User: The target is a cytoplasmic protein from Bacteroidota: MNHEILREIITTPMPYGKYKGTMIADLPLYYLEWFASQGFPKGKLGMLLATTFEIKTNGLQEIIDTLKKL

The starting nanobody is: EVQLLESGGGEVQPGGSLRLSCAASGFTESDLFMSWYRQAPGKQREWVSTIIFGVPTLYAESVKGRFTISRDNAKNTLYLQMSSLRAEDTAVYYCAKFHVSYDSNDDSYYTALYWGQGTLVTVKP

The two are predicted to dock like this:
Amino acid sequence: MNHEILREIITTPMPYGKYKGTMIADLPLYYLEWFASQGFPKGKLGMLLATTFEIKTNGLQEIIDTLKKL
Amino acid sequence: EVQLLESGGGEVQPGGSLRLSCAASGFTESDLFMSWYRQAPGKQREWVSTIIFGVPTLYAESVKGRFTISRDNAKNTLYLQMSSLRAEDTAVYYCAKFHVSYDSNDDSYYTALYWGQGTLVTVKP
């Protein structure tokens, strides 16, 4: 299930805050950068946010776009 | 400890071919994907290709049809077969591995992007 985490960033809505209801994969980079500066939350939400941050900051948006087509 | 070591770089004429290798040690079953990046002199590092288990391989538009990424799990080695090389392909090529782990018992997780040291590819003018 190595790619299950990638599927989850596309299908999991942000549970609170300014972007509540927005899928984690669709969060704007500046919002993810704010979490990075403060420390990502504990638990699965933090894992999904940190993963999305790394994808977007390393030029890997094509991964997200491809997975959305599947 | 995860280590990535690239090899296979060198000088080549335009139109030539090279095969890059990335030997990985300390692999875990939880790695998310592996990628190739490159950095030409004076430019920012750019993504080249990514391989993910169970997903079609991905390529930057500039290399589609010329480069092929593959992985040999038995040897823990990532490859980049490059053909039809052009002067614009001259760069240091980096192997990268994205790791994620999550422990549901204590809600701890770890994410990291590991980089190799790079291997130089020079395509003569």
């Amino acid at each position: 299930m190595n790619h299950e985490i990638l599927r989850e960033i596309i299908t999991t809505p942000m549970p609170y805050g300014k972007y509540k209801g927005t899928m984690i994969a669709d969060l704007p980079l500046y919002y993810l950068e704010w979490f990075a500066s403060q420390g990502f939350p504990k638990g699965k939400l933090g894992m999904l946010l940190a993963t999305t941050f790394e994808i977007k900051t390393n030029g890997l948006q094509e991964i997200i776009d491809t997975l959305k087509k599947l | 400890e995860v280590q990535l070591l690239e090899s296979g770089g060198g000088e080549v004429q335009p139109g030539g071919s090279l095969r890059l290798s990335c030997a990985a040690s300390g692999f875990t079953e939880s790695d998310l994907f592996m990628s190739w990046y490159r950095q030409a002199p004076g430019k920012q590092r750019e993504w080249v290709s990514t391989i993910i288990f169970g997903v079609p391989t991905l390529y930057a538009e500039s290399v589609k049809g010329r480069f092929t990424i593959s992985r040999d799990n038995a040897k823990n080695t990532l490859y980049l077969q490059m053909s039809s090389l052009r002067a614009e392909d001259t760069a240091v090529y980096y192997c990268a591995k994205f790791h994620v782990s999550y422990d549901s018992n204590d809600d701890s997780y770890y994410t990291a992007l590991y980089w190799g040291q790079g291997t130089l590819v020079t395509v003569k003018p």

How does it sit on the target?

Model: Counting sequentially along each chain, the binder's CDR3 covers the target's Pro41 to Gly43 loop and the following helix, including Met47, Thr51 and Glu54. CDR1, CDR2 and the framework residues Tyr37 and Trp47 gather around a largely hydrophobic target surface that includes Leu6, Leu60 and Ile63. All structures and binding effects here are computed predictions, with no laboratory measurement behind them.

User: What happens if the binder's Phe98 and Tyr102 both go to Gln?

Model: In CDR3, Phe98 rests on target Thr51 and Glu54, and Tyr102 on target Gly43, Lys44 and Met47. The pair is predicted to diminish binding sharply, so the start remains the working design. Gln98 hydrogen-bonds to Glu54, but Gln102 makes no lasting contact, and two hydrogen bonds to the target loop disappear. Removing both rings probably costs more packing than the new contacts repay.

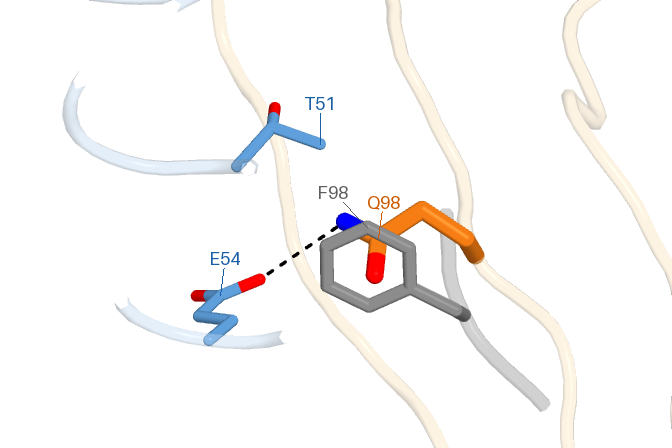
Phe98 to Gln beside target Thr51 and Glu54, with the old side chain gray, the new one orange and target residues blue. These views use one predicted model apiece and draw its polar contacts as dashes; only those that persist from model to model count as bonds in the text.

User: And Leu32 to Phe with Phe98 to His?

Model: Leu32, in CDR1, touches target Asn2 and Leu6, while Phe98 lies on the helix. This variant is predicted to diminish binding and is dropped. Phe32 loses its hold, His98 hydrogen-bonds to target Glu54 and reaches Asn58 and Leu60, and the nanobody shifts. That movement makes either swap hard to blame alone.

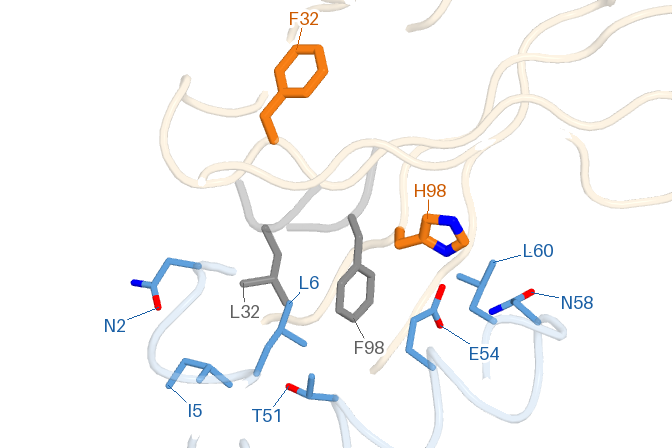
Phe98 to His and Leu32 to Phe, with target Asn2, Leu6, Glu54, Asn58 and Leu60.

User: What about Asp31 to Thr with Leu113 to Phe?

Model: Asp31 in CDR1 grazes target Asn2, and Leu113 in CDR3 sits against target Asn58. Together the swaps are predicted to boost binding, and both enter the working design. Thr31 still only grazes Asn2, whereas Phe113 spans target Asn58 and Leu60. The added hydrophobic contact is a plausible reason, though neither swap is tested alone.

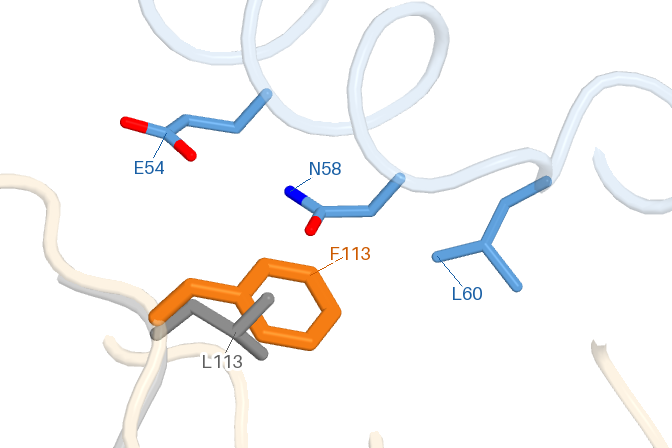
Leu113 to Phe, with target Glu54, Asn58 and Leu60.

User: Suppose we take Phe113 to Tyr?

Model: Phe113 lies across target Asn58 and Leu60. Adding the hydroxyl is predicted to diminish binding, so Phe stays. Tyr113 touches the same residues, so the contacts offer no explanation, although a polar group may be costly to bury near a leucine.

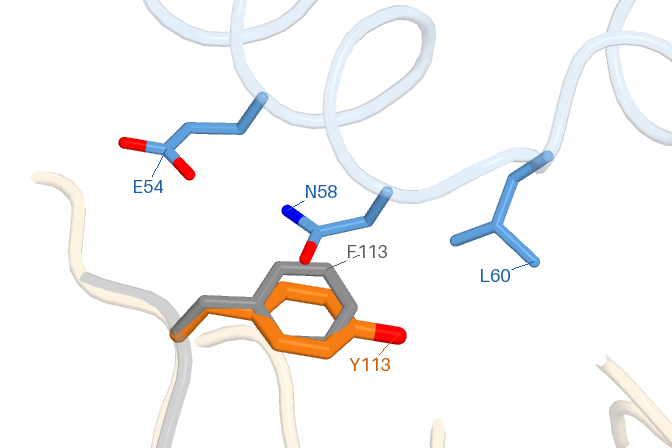
Phe113 to Tyr, with target Glu54, Asn58 and Leu60.

User: How does Tyr102 to Leu fare?

Model: Tyr102 covers target Gly43, Lys44 and Met47. The swap is predicted to diminish binding and is left out. Leucine keeps all three neighbours, but a broad, flat ring perhaps fits the start of this helix more closely than a branched chain.

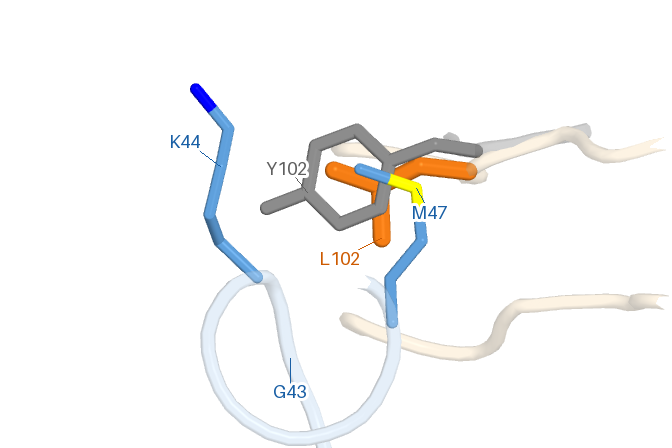
Tyr102 to Leu, with target Gly43, Lys44 and Met47.

User: What of Val55 to Ile with Phe98 to Asn?

Model: Val55 in CDR2 touches target Leu67, and Phe98 touches target Thr51 and Glu54. The combination is predicted to diminish binding greatly, and neither swap is kept. Ile55 retains Leu67, while Asn98 trades the ring's packing for a hydrogen bond to Glu54. That trade looks the likelier cause, though it is not isolated.

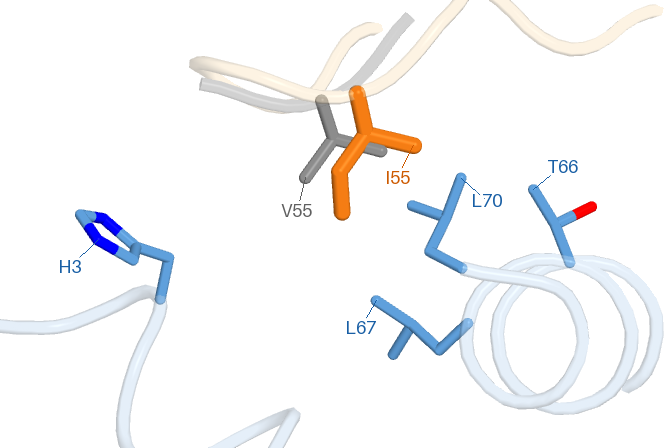
Val55 to Ile, with target His3, Thr66, Leu67 and Leu70.

User: And Phe98 to Asn paired with Thr111 to Val?

Model: Thr111, in CDR3, brushes target Ala50 and Thr51, beside the patch Phe98 covers. This pair is also predicted to diminish binding steeply and is discarded. Val111 settles against target Ala50 and Glu54, but Asn98 hardly reaches Glu54. Two large losses sharing Asn98 suggest that a small polar residue suits this spot poorly.

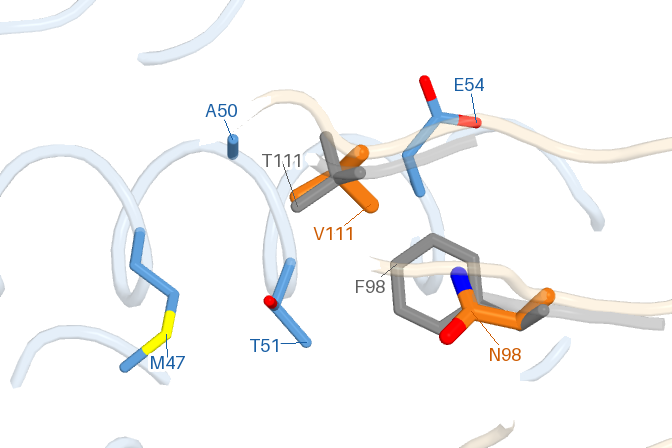
Thr111 to Val and Phe98 to Asn, with target Met47, Ala50, Thr51 and Glu54.

User: What does Asp106 to Ile do?

Model: Asp106 is in CDR3 but has no consistent contact with the target. Binding is predicted to stay about the same, and Asp remains. Isoleucine finds no partner either, which probably explains why such different chemistry matters so little.

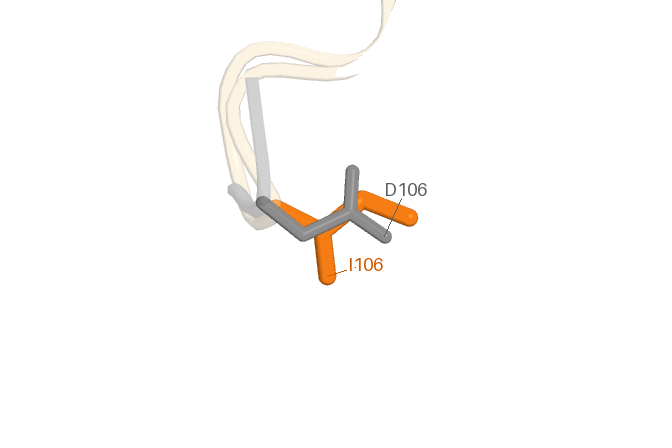
Asp106 to Ile, with no target residue near enough to draw.

User: How about Leu32 to Phe with Tyr109 to Phe?

Model: Leu32 has no stable contact in the current model. Tyr109, in CDR3, hydrogen-bonds to the backbone of target Pro41 and leans on Lys42, Gly46 and Met47. Predicted binding is essentially unchanged, so the working design stands. Phe32 skims target Asn2, and Phe109 loses the hydrogen bond but nestles among target Phe40, Gly46, Met47 and Ala50. Hydrophobic packing may compensate for the missing hydroxyl.

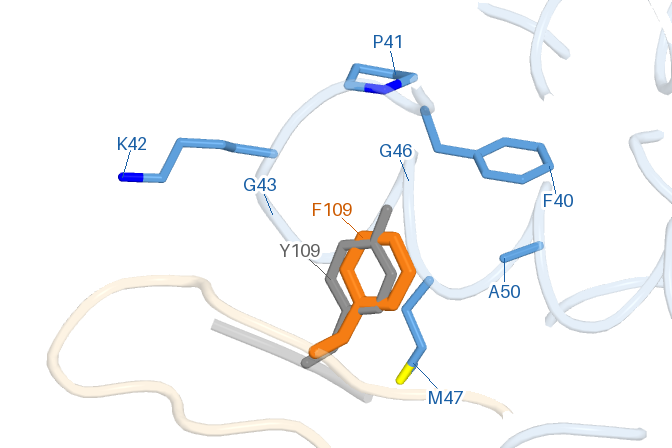
Tyr109 to Phe, with target Phe40, Pro41, Lys42, Gly46, Met47 and Ala50.

User: And Ser35 to Ile with Thr111 to Val?

Model: Ser35 in CDR1 only just reaches target Leu60, as Thr111 does target Ala50 and Thr51. The variant is predicted to leave binding about level and is not adopted. Ile35 now presses on Leu60, and Val111 on target Ala50 and Glu54. The contacts do not reveal why this closer packing brings no gain.

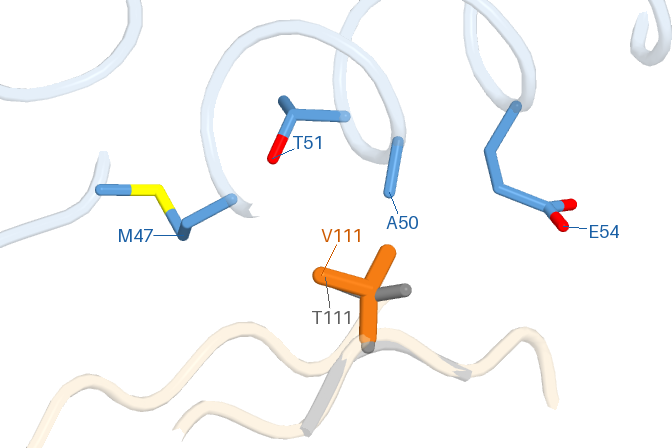
Thr111 to Val, with target Met47, Ala50, Thr51 and Glu54.

User: What comes of Phe33 to Leu?

Model: Phe33, in CDR1, sits on target Leu60 and Ile63. Leucine is predicted to boost binding and joins the working design. It keeps only Leu60, while the binder's Val55 gains target His3. The smaller hydrophobic side chain may let the neighbouring loops settle more comfortably.

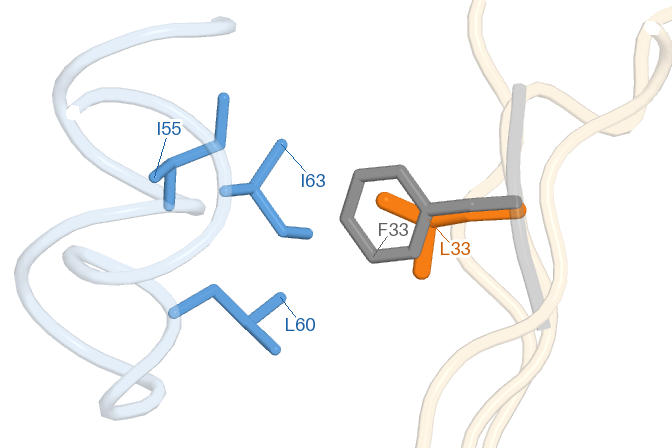
Phe33 to Leu, with target Ile55, Leu60 and Ile63.

User: What about Phe53 to Asp with Val100 to Ile?

Model: Phe53 in CDR2 makes a backbone hydrogen bond to target His3, and Val100 in CDR3 touches target Ile5 and Met47. These swaps are predicted to diminish binding, so both are dropped. Asp53 keeps that bond and adds one to target Asn2, while Ile100 adds target Thr51. The contacts do not explain the loss, though burying a charge or crowding the helix could.

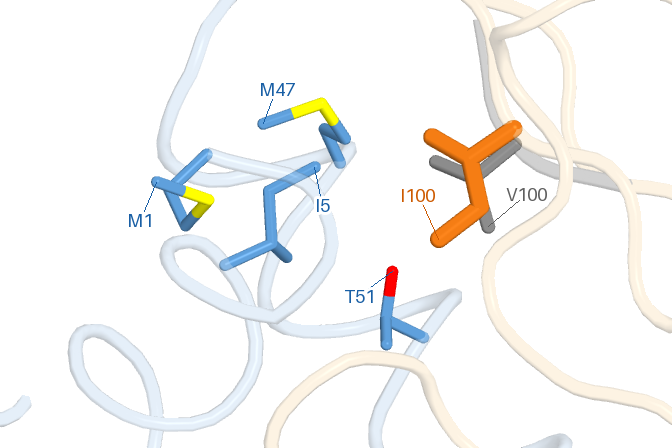
Val100 to Ile, with target Met1, Ile5, Met47 and Thr51.

User: And Leu32 to Phe with Tyr109 to Asp?

Model: Leu32 now touches target Leu6, while Tyr109 holds target Pro41, Lys42, Gly46 and Met47. The pair is predicted to diminish binding severely and is rejected. Phe32 meets target His3 and Leu6, but Asp109 keeps only Met47. The binder's Asp107 gains a salt bridge to target Lys42, yet packing is lost elsewhere. Since Phe32 is tolerated alongside Phe109, losing the ring at 109 is the likelier cause.

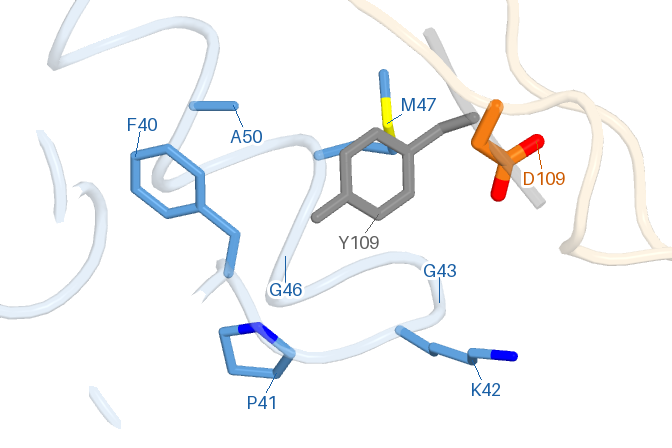
Tyr109 to Asp, with target Pro41, Lys42, Gly46 and Met47.

User: How does Pro56 to Ile turn out?

Model: Pro56, in CDR2, has no persistent target contact. Replacing it is predicted to diminish binding, so proline stays. Ile56 merely brushes target Thr66, Leu67 and Leu70, and the binder's Val55 loses target His3, despite new contacts elsewhere. Proline's rigidity may help shape this loop.

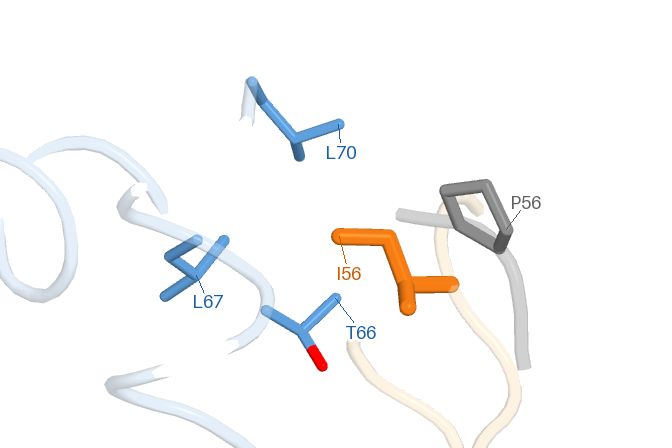
Pro56 to Ile, with target Thr66, Leu67 and Leu70.

User: What happens with Phe98 to Leu and Thr111 to Val?

Model: Phe98 rests on target Thr51 and Glu54, and Thr111 lightly touches those two plus Met47 and Ala50. This variant is predicted to boost binding and becomes the working design. Leu98 lies against Glu54 and Val111 against Ala50, while the binder's Val100 gains target Thr51 and its Tyr109 gains target Gly43. Unlike Gln, His or Asn, leucine keeps position 98 nonpolar, and it may let CDR3 sit closer. The credit belongs to the pair.

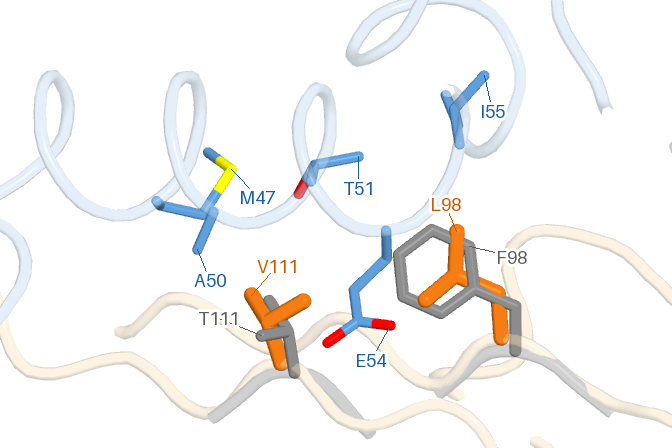
Phe98 to Leu and Thr111 to Val, with target Met47, Ala50, Thr51, Glu54 and Ile55.

User: And Leu32 to Asn with Ser35 to Thr?

Model: Leu32 contacts target Asn2 and Leu6, and Ser35 grazes target Leu60. The swaps are predicted to diminish binding and are not kept. Thr35 still only grazes Leu60, while Asn32 loses contact. The binder's Thr31 also gives up a backbone hydrogen bond to Asn2, and its Leu33 leaves Leu60. Leucine at 32 probably helps anchor CDR1.

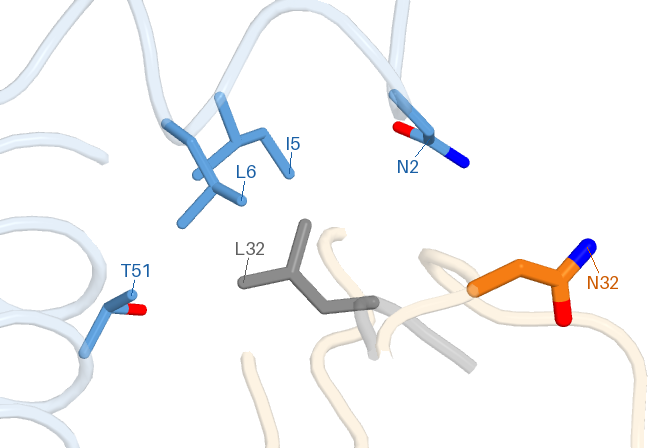
Leu32 to Asn, with target Asn2, Ile5, Leu6 and Thr51.

User: Which design comes out best overall?

Model: It carries Asp31 to Thr, Phe33 to Leu, Phe98 to Leu, Thr111 to Val and Leu113 to Phe. Together these are predicted to boost binding greatly over the start, with a confidently modelled interface.

Its sequence is: EVQLLESGGGEVQPGGSLRLSCAASGFTESTLLMSWYRQAPGKQREWVSTIIFGVPTLYAESVKGRFTISRDNAKNTLYLQMSSLRAEDTAVYYCAKLHVSYDSNDDSYYVAFYWGQGTLVTVKP

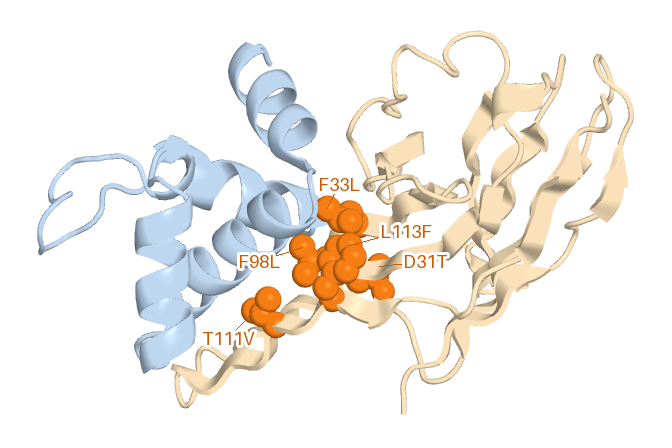
The final complex, with the target pale blue, the binder pale orange and the side chains that differ from the start as orange spheres.

User: So what does this target want from a binder?

Model: The predictions favor well-fitted hydrophobic side chains over added polar ones. Around target Leu60 and Ile63, that means binder Leu33 and Phe113, supported by Trp47, Ile52 and Leu58, with Leu32 reaching target Leu6. Along the target helix from Met47 to Glu54, they favor the compact nonpolar set of binder Leu98, Val100 and Val111. By the target loop, they favor aromatic rings at binder positions 102 and 109, with Asp107 bonding backbone to backbone with target Gly43.

They disfavor variants with polar residues at binder position 98, even those that hydrogen-bond to target Glu54, as well as those that lose either ring by the loop, add a hydroxyl at 113, or replace Pro56 with Ile. Extra contacts alone do not reliably improve predicted binding, and a smaller hydrophobic residue sometimes appears to fit better.